Interviewer: An arginine on one of the target's helices reaches the nanobody's framework and both CDR2 and CDR3. What are these two proteins?

The target, a flagellar protein from Alkalicoccus: MAGFKGLYQTTKALHAHVQMPYPKEDDERDAYIERVTALLSERQEHLDAAGRPQSEAEEKIAREIIRLNQEIQPRLEGVQKEIQQNIQGLGRKRKTSQRYENPYTGPTVDGIFFDSKK

The starting nanobody: EVQLLESGGGLVQPGGSLRLSCAASGRTLSDFLLAWFRQAPGKERELVSEIYSSGSTNYADSVKGRFTISRDNSKNTLYLQMNSLKPEDTAVYYCNAYRIGGGKIPNYWGQGTLVTVSS

This is the structural model for those sequences.
Amino acid sequence: MAGFKGLYQTTKALHAHVQMPYPKEDDERDAYIERVTALLSERQEHLDAAGRPQSEAEEKIAREIIRLNQEIQPRLEGVQKEIQQNIQGLGRKRKTSQRYENPYTGPTVDGIFFDSKK
Amino acid sequence: EVQLLESGGGLVQPGGSLRLSCAASGRTLSDFLLAWFRQAPGKERELVSEIYSSGSTNYADSVKGRFTISRDNSKNTLYLQMNSLKPEDTAVYYCNAYRIGGGKIPNYWGQGTLVTVSS
């Protein structure tokens, strides 16, 4: 019942965030990716807790979540491609800072971050 | 994995009827929330009708009274009966099945079946 509200709210937040263009500046890119990762993690907690919709009202919310998810997915795939391209460029000029890490290296989360499997 | 296959489209004159079918394979449709969408040339895909787990139905205003969604769980098939067809009903019609739960949001689409209503 209430489980769909949290999922809906975090889905809307993620949708709004990924509609913003992927930044070109390094500091802005790190903040952007950190926000995506945090939203995906919070959303997954709600999704793990959510059962099946059990009322017509919950089913209408579920339809809206599906609609938003379909708009989010290609934006996330675009973000992933930009990250891969930036890592290849940074590999030539990399500093030995521990702050340079690809946040998408977690194996099981890749499927969650990108609904389409490759 | 679920595969959805629509059939029943074709060319029909205004006022005619068609019945669309969507056969599912891989998993039973009883686990999914089911809908029909359509997309006319140059337009966005739009919800036509959906059937909830309760058996309740919802219809776009433009098709109310003319279209009827139903399902047959024993045949794993979703239907759309379309009566009193109008030229504005011309579109590719898509079957949609989705659910939320188990940590995932599976959402499947068929390839579509073309309905042309020509005066």
């Amino acid at each position: 019942m209430a489980g769909f509200k949290g999922l809906y709210q975090t889905t809307k937040a993620l949708h709004a965030h990924v509609q913003m263009p992927y930044p070109k500046e390094d500091d802005e890119r790190d903040a952007y990716i950190e926000r995506v990762t945090a939203l995906l993690s919070e959303r997954q907690e709600h999704l793990d807790a959510a059962g099946r919709p059990q009322s017509e009202a919950e089913e209408k919310i579920a339809r809206e979540i599906i609609r938003l998810n379909q708009e989010i997915q290609p934006r996330l795939e675009g973000v992933q491609k930009e990250i891969q391209q930036n890592i290849q460029g940074l590999g030539r000029k990399r500093k030995t800072s521990q702050r340079y890490e690809n946040p998408y290296t977690g194996p099981t989360v890749d499927g969650i971050f990108f609904d389409s499997k490759k | 994995e679920v595969q959805l296959l629509e059939s029943g489209g074709g060319l029909v004159q205004p006022g005619g009827s068609l019945r669309l079918s969507c056969a599912a394979s891989g998993r039973t449709l009883s686990d999914f929330l089911l809908a029909w969408f359509r997309q006319a040339p140059g337009k966005e895909r739009e919800l036509v009708s959906e059937i909830y787990s309760s058996g309740s139905t919802n219809y776009a205003d433009s098709v109310k009274g003319r279209f009827t969604i139903s399902r047959d769980n024993s045949k794993n098939t979703l239907y759309l009966q379309m009566n009193s067809l109008k030229p504005e009903d011309t579109a590719v019609y898509y079957c949609n099945a989705y659910r939320i739960g188990g940590g995932k949001i599976p959402n499947y689409w068929g390839q579509g079946t073309l309905v042309t209503v020509s005066s």

Designer: That is target Arg63, salt-bridged to binder Glu50, with numbering sequential along each chain. Structures and outcomes here all come from computer prediction, with nothing measured in an assay. The residues being changed are always the binder's, and those they touch are the target's.

Interviewer: The first candidate is L33M/Y98V/N107D. Leu33 in CDR1 rests on Glu59. In CDR3, Tyr98 hydrogen-bonds to Glu59's backbone and covers Ala62, Arg63 and Ile66, while Asn107 grazes Ile66 and Gln70.

Designer: It is predicted to boost binding and becomes the running best. Met33 lies against Ala62 and Ile66, Val98 keeps Ile66, and Asp107 remains peripheral. Perhaps the smaller valine makes room for methionine on this nonpolar patch.

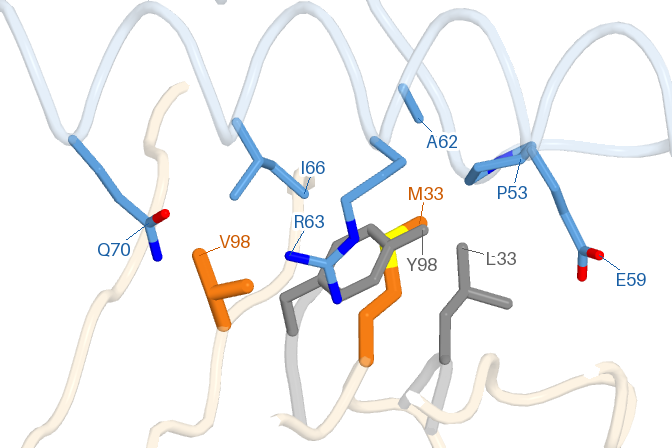
Y98V and L33M near Ala62, Arg63 and Ile66, with old side chains gray, new ones orange and target residues blue. In every panel, a dashed line is a polar contact in that particular model; the discussion ignores those that don't recur across predictions.

Interviewer: What about V98W/I100G/K104Y? Val98 touches Ile66, Ile100 nestles among Phe4, Leu7, Ala62, Ile65 and Ile66, and Lys104 brushes Leu47 and Asp110.

Designer: It is far less likely to bind, by the model, and has no reliable placement. Glycine probably leaves a hydrophobic pocket empty, though tryptophan's bulk could also matter.

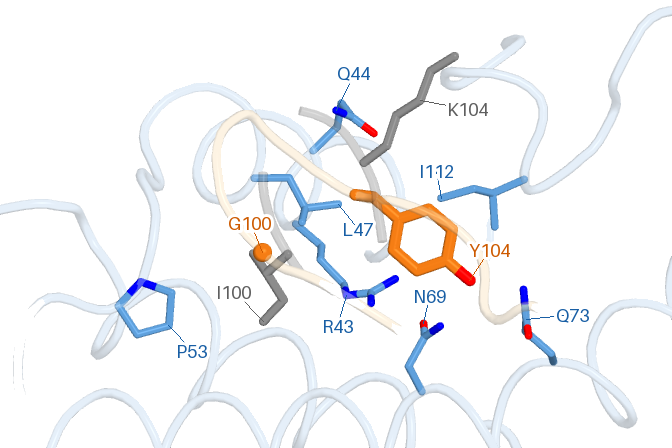
I100G and K104Y on the earlier pose, near target Gln44 and Leu47.

Interviewer: And M33H/Y52H/N96L? Met33 covers Ala62 and Ile66, Tyr52 in CDR2 leans on Arg63, and Asn96 hydrogen-bonds to Gln70.

Designer: This is computed to be strongly unfavorable, leaving the binding mode uncertain. Histidine may suit the nonpolar patch poorly, and leucine cannot replace asparagine's hydrogen bond.

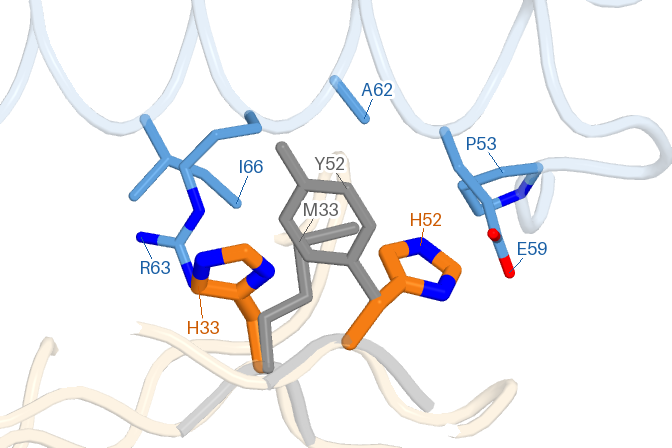
M33H and Y52H on the earlier pose, near target Ala62, Arg63 and Ile66.

Interviewer: In S56G/N58D/K104R, Ser56 and Asn58 of CDR2 have no lasting partners, and Lys104 skims Leu47 and Asp110.

Designer: The model makes this more likely to bind, so all three carry forward. Asp58 forms a salt bridge with Lys60, the likeliest explanation, since Gly56 stays free and Arg104 only grazes Leu47.

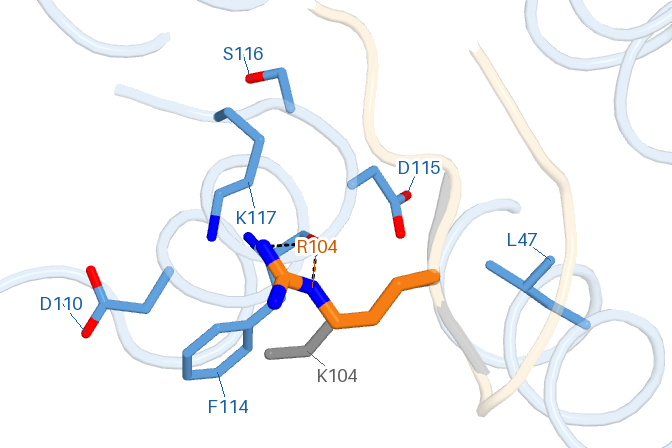
K104R near target Leu47 and Asp110.

Interviewer: Next is G56K/V98Y/G102S. Gly56 is free, Val98 sits on Ile66, and Gly102 just reaches Ala50.

Designer: It is predicted to diminish binding sharply, and no convincing complex emerges. Tyrosine fits position 98 in the starting design, so any crowding would depend on newer neighbors such as binder Met33. Lys56 might also repel target Lys60.

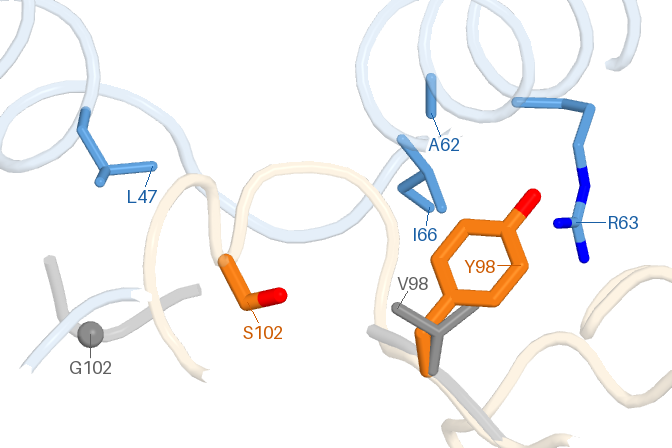
V98Y and G102S on the earlier pose, near target Leu47 and Ile66.

Interviewer: How does Y52N/G103L/I105M fare? Tyr52 lies on Glu59, Gly103's backbone hydrogen-bonds to Gln44, and Ile105 touches Leu47.

Designer: It is computed to be very unfavorable, without a dependable pose. Asparagine gives up the aromatic surface, and leucine may distort the CDR3 turn at 103.

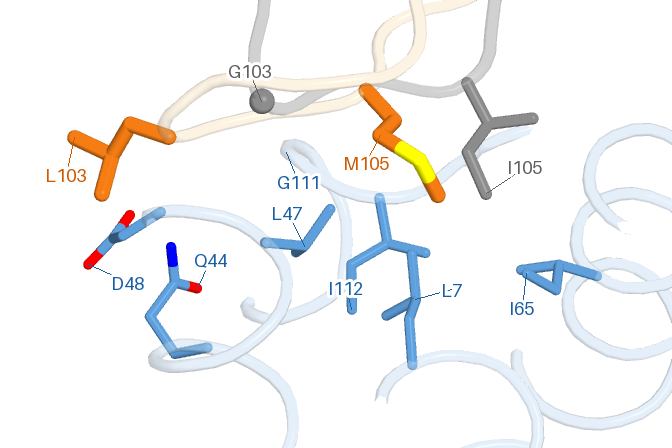
I105M and G103L near target Gln44, Leu47 and Ile65.

Interviewer: S54D/D107G replaces two hydrogen-bonding residues: Ser54 pairs with Glu59, and Asp107 with Gln70.

Designer: The pair is much less likely to bind, by the model. Both links disappear, and binder Arg99 approaches the like-charged target Arg52. Asp54 is plausibly repelled by the target's glutamates.

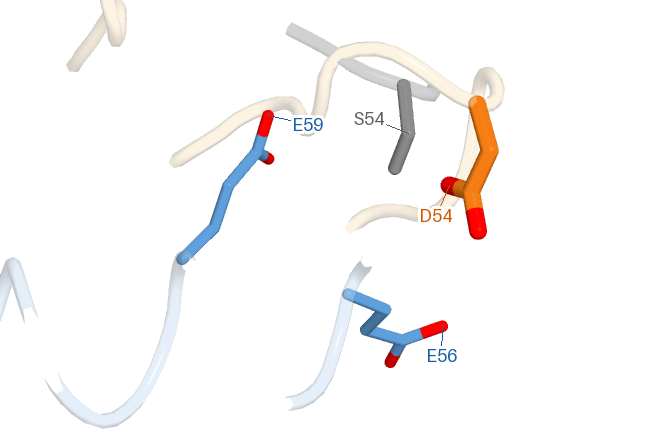
S54D near target Glu56 and Glu59.

Interviewer: Then G103V/I105V/D107N, where the old residues meet Gln44, Leu47 and Gln70 respectively?

Designer: The changes are predicted to diminish binding greatly, and the placement becomes uncertain. Branched valine may strain the turn at 103 while offering less reach than isoleucine at 105.

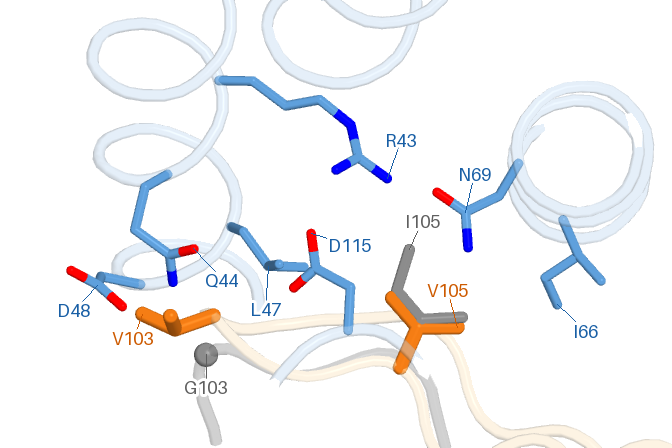
I105V and G103V on the earlier pose, near target Gln44 and Leu47.

Interviewer: Consider S53T/I105M/P106Y. Ser53 hydrogen-bonds to Glu59, Ile105 rests on Leu47, and Pro106 has no regular partner.

Designer: This is computed to be favorable and becomes the running best. The pose shifts, and Met105 spreads across Arg43, Leu47, Ile65, Ile66 and Asn69. Thr53 adds packing and a backbone hydrogen bond to Glu59, while Tyr106 brushes Ile66. Flexible methionine seems to fill the groove, suggesting its earlier setback reflects the accompanying changes.

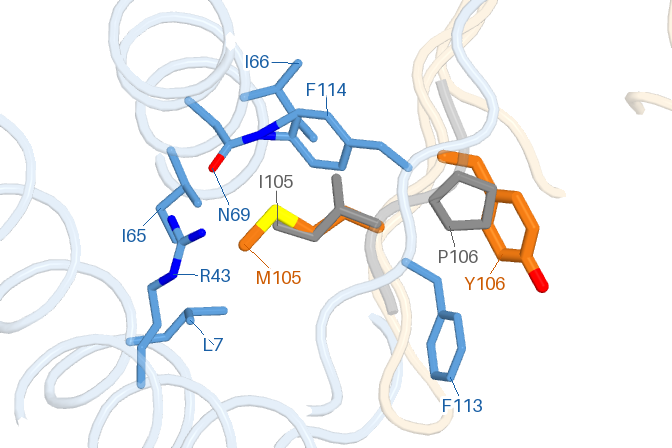
I105M and P106Y near target Arg43, Ile65, Ile66 and Asn69.

Interviewer: What of G101W/R104F/D107T? Gly101 grazes Ala50 and Gly51, Arg104 grazes Leu47, and Asp107 touches Ile66 and hydrogen-bonds to Gln70.

Designer: By the model, it is less likely to bind. Trp101 settles on Gly51, Arg52 and Pro53, but the pose moves, Thr107 lacks the Gln70 bond, and framework Phe37 leaves target Arg63. Those losses apparently outweigh the added surface.

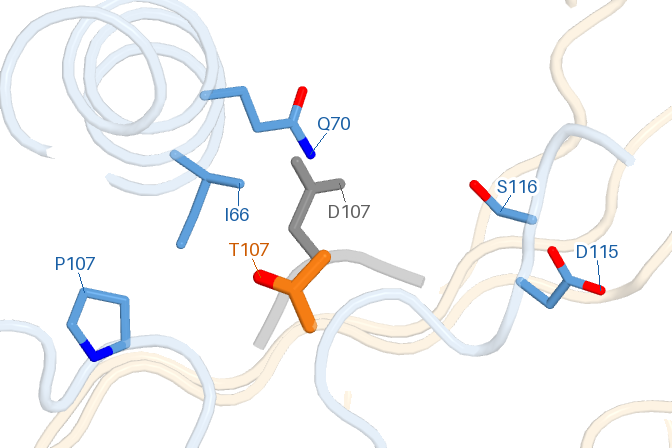
D107T near target Ile66 and Gln70.

Interviewer: In G56A/G103I/R104Y, Gly56 skims Glu56, Gly103 bonds to Gln44, and Arg104 skims Leu47.

Designer: The result is computed to be highly unfavorable, with no trustworthy arrangement. A bulky residue at 103 is again a suspect, though never changed alone.

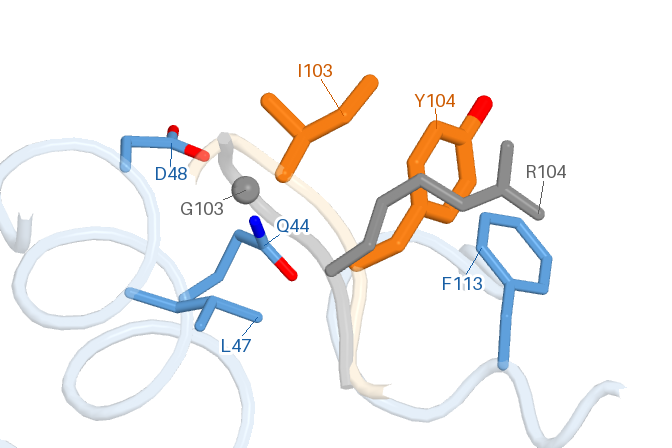
G103I and R104Y near target Gln44, Leu47 and Asp48.

Interviewer: And L34V/Y52V/Y108E? Leu34 and Tyr108 lack stable contacts, while Tyr52 spans Glu56, Glu59 and Lys60.

Designer: It is predicted to diminish binding. Val52 reaches only Glu59, and binder Ser54 loses a hydrogen bond to target Glu56. Valine is probably too small to cover that stretch of helix.

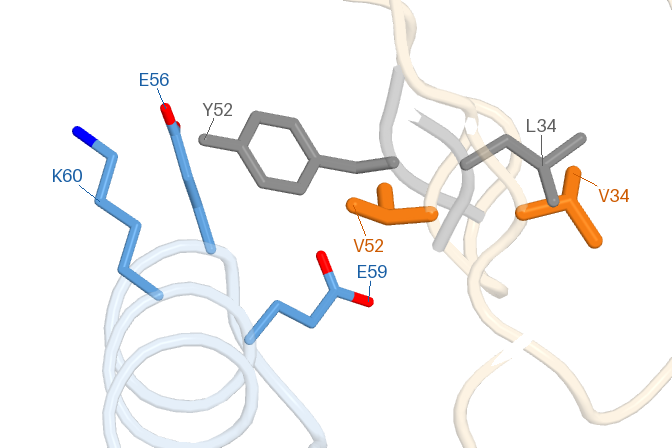
Y52V and L34V near target Glu56, Glu59 and Lys60.

Interviewer: With M33A/R99M, Met33 starts on Glu59 and Ala62, and Arg99 has no steady partner.

Designer: This candidate is more likely to bind, by the model, and both changes stay. Ala33 keeps Glu59 and Met99 brushes Arg52 and Ile66, although binder Gly103 loses its Gln44 bond. The contacts don't explain the gain, but removing a positive charge near target Arg52 may help.

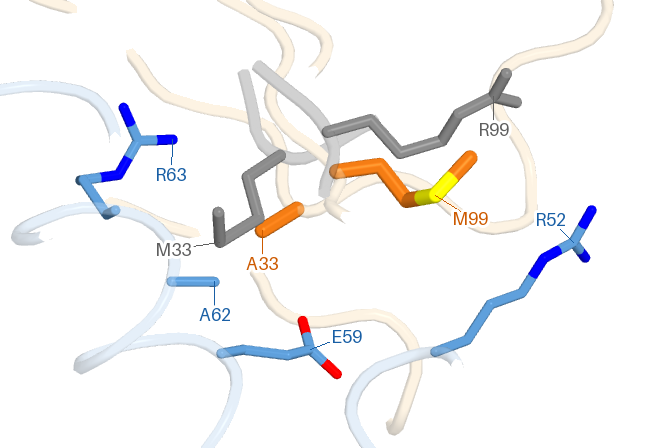
M33A and R99M near target Arg52, Glu59 and Ala62.

Interviewer: What happens with Y52E/S54Q/I100R? Tyr52 covers Glu56, Glu59 and Lys60, Ser54 bonds to Glu56, and Ile100 fills the pocket by Phe4.

Designer: It is predicted to diminish binding severely, and no clear pose remains. Arginine would bury a charge among hydrophobic residues, and Glu52 would face the target's glutamates.

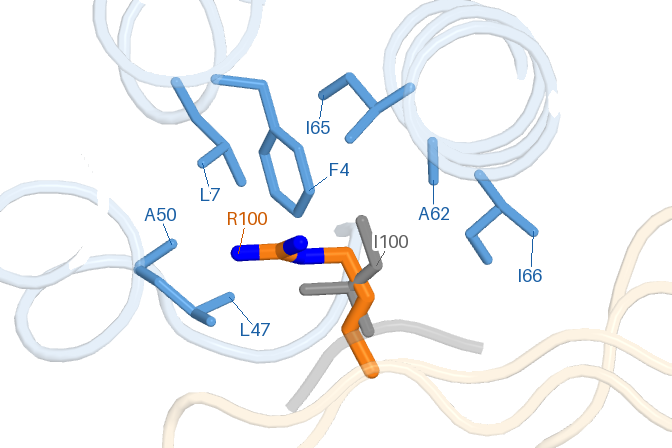
I100R on the earlier pose, near target Phe4, Leu7 and Ile65.

Interviewer: Take N96R/G103S/M105L. Asn96 hydrogen-bonds to Arg63, Gly103 skirts Gln44, Leu47 and Asp48, and Met105 fills its groove, pairing backbones with Asp110.

Designer: The model finds it far less likely to bind and cannot place it reliably. Arg96 would confront target Arg63, a plausible repulsion, though the other changes may contribute.

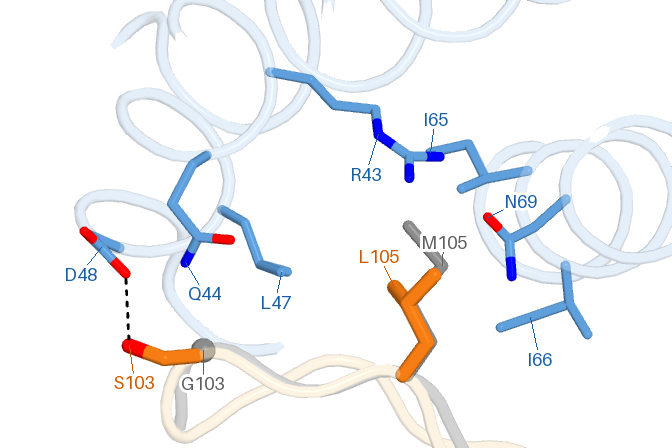
M105L and G103S near target Leu47, Ile65 and Asn69.

Interviewer: In D31G/G103N/Y106N, Asp31 of CDR1 salt-bridges to Arg52, Gly103 lies near Asp48, and Tyr106 rests on Asp110.

Designer: This is computed to be markedly unfavorable. Asn103 contacts Asp48, but the salt bridge goes, Asn106 only grazes Asp110, and binder Met105 slips off Ile66. Weakening both CDR1 and CDR3 is the likely cost.

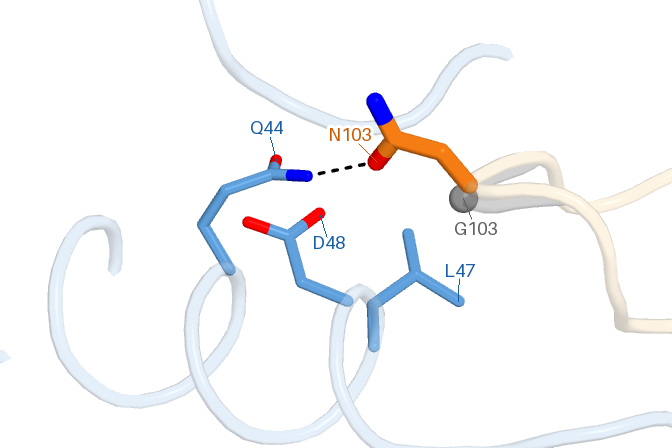
G103N near target Gln44, Leu47 and Asp48.

Interviewer: How about D31G/T53E/D107T, whose old residues hold Arg52, Glu59 and Gln70 respectively?

Designer: It is much less likely to bind, by the model. The Arg52 and Gln70 links vanish, and Glu53 keeps only a backbone bond to Glu59. Putting one acid beside another probably adds to the loss.

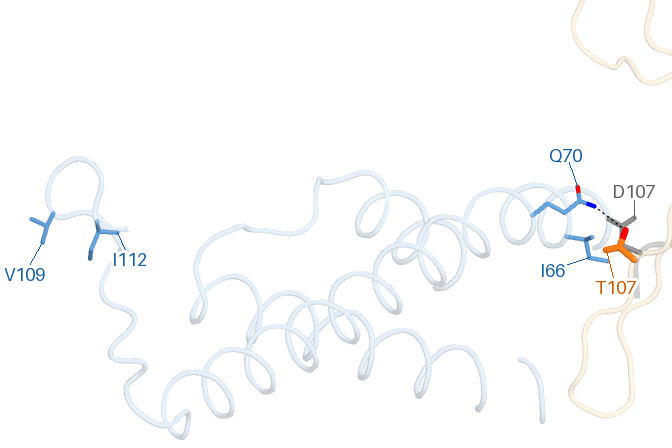
D107T near target Ile66 and Gln70.

Interviewer: And Y52L/T53P/V98L? Tyr52 spans Glu56, Glu59 and Lys60, Thr53 hydrogen-bonds to Glu59, and Val98 touches Arg63 and Ile66.

Designer: These are predicted to diminish binding substantially. Both leucines keep their partners, but proline cannot donate threonine's hydrogen bonds. Binder Ser54 switches to Glu59, while binder Asp58 and Asn96 lose their links to Lys60 and Arg63. Packing alone appears insufficient.

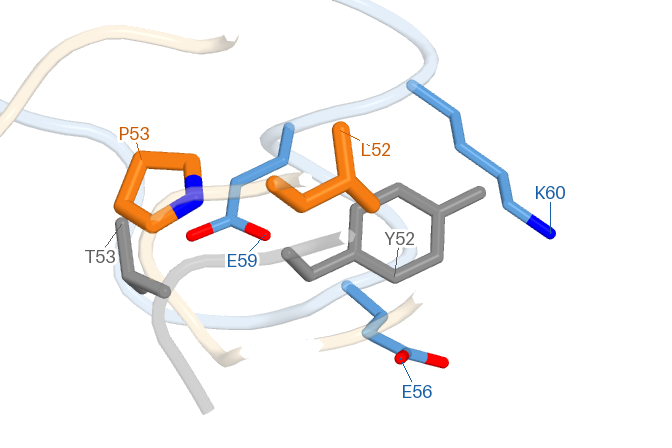
Y52L and T53P near target Glu56, Glu59 and Lys60.

Interviewer: In D31G/A35G/N96Q, Asp31 pairs with Arg52, Ala35 grazes Arg63, and Asn96 hydrogen-bonds to Arg63.

Designer: It is computed to be unfavorable. Gln96 preserves the hydrogen bond, but the Arg52 salt bridge disappears and binder Val98 leaves Arg63. Every candidate with D31G fares worse, which suggests the bridge matters.

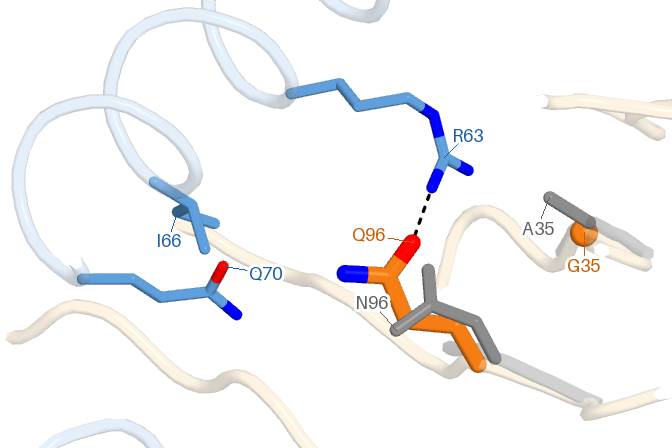
N96Q and A35G near target Arg63, Ile66 and Gln70.

Interviewer: Which design is best overall?

Designer: The M33A/R99M candidate, which has a confidently modelled interface and is far more likely to bind than the start, by the model. It carries L33A/S53T/S56G/N58D/Y98V/R99M/K104R/I105M/P106Y/N107D.

Its sequence: EVQLLESGGGLVQPGGSLRLSCAASGRTLSDFALAWFRQAPGKERELVSEIYTSGGTDYADSVKGRFTISRDNSKNTLYLQMNSLKPEDTAVYYCNAVMIGGGRMYDYWGQGTLVTVSS

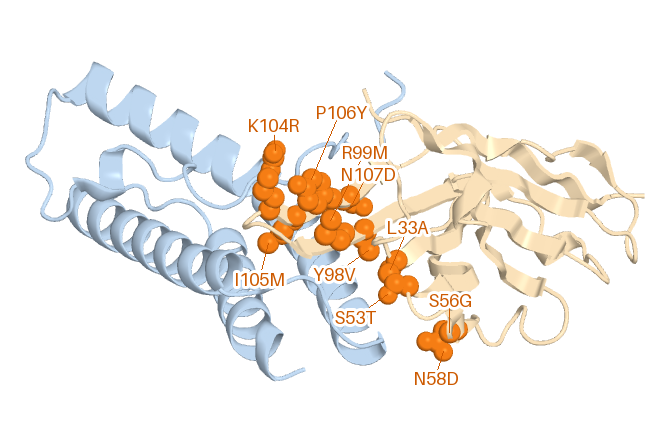
The final complex, with the target pale blue, the binder pale orange and side chains differing from the start as orange spheres.

Interviewer: What does this target want from a binder?

Designer: The predictions favor a hydrophobic center with matched polar contacts around it, though grouped changes leave individual credit uncertain. Binder Ile100 fills the pocket at target Phe4 and Leu7, Met105 runs along Leu47, Ile65 and Ile66, and compact Val98 sits on Ile66.

Around them, acidic binder Asp31, Glu50 and Asp58 answer target Arg52, Arg63 and Lys60. Binder Asn96 and Asp107 hydrogen-bond to Arg63 and Gln70. The target's Glu56 and Glu59 suit a broad aromatic at binder position 52 and small hydroxyl residues at 53 and 54.

The predictions disfavor acids at binder positions 52 to 54, positive charge facing the target's arginines, emptying or charging the Ile100 pocket, and replacing Gly103.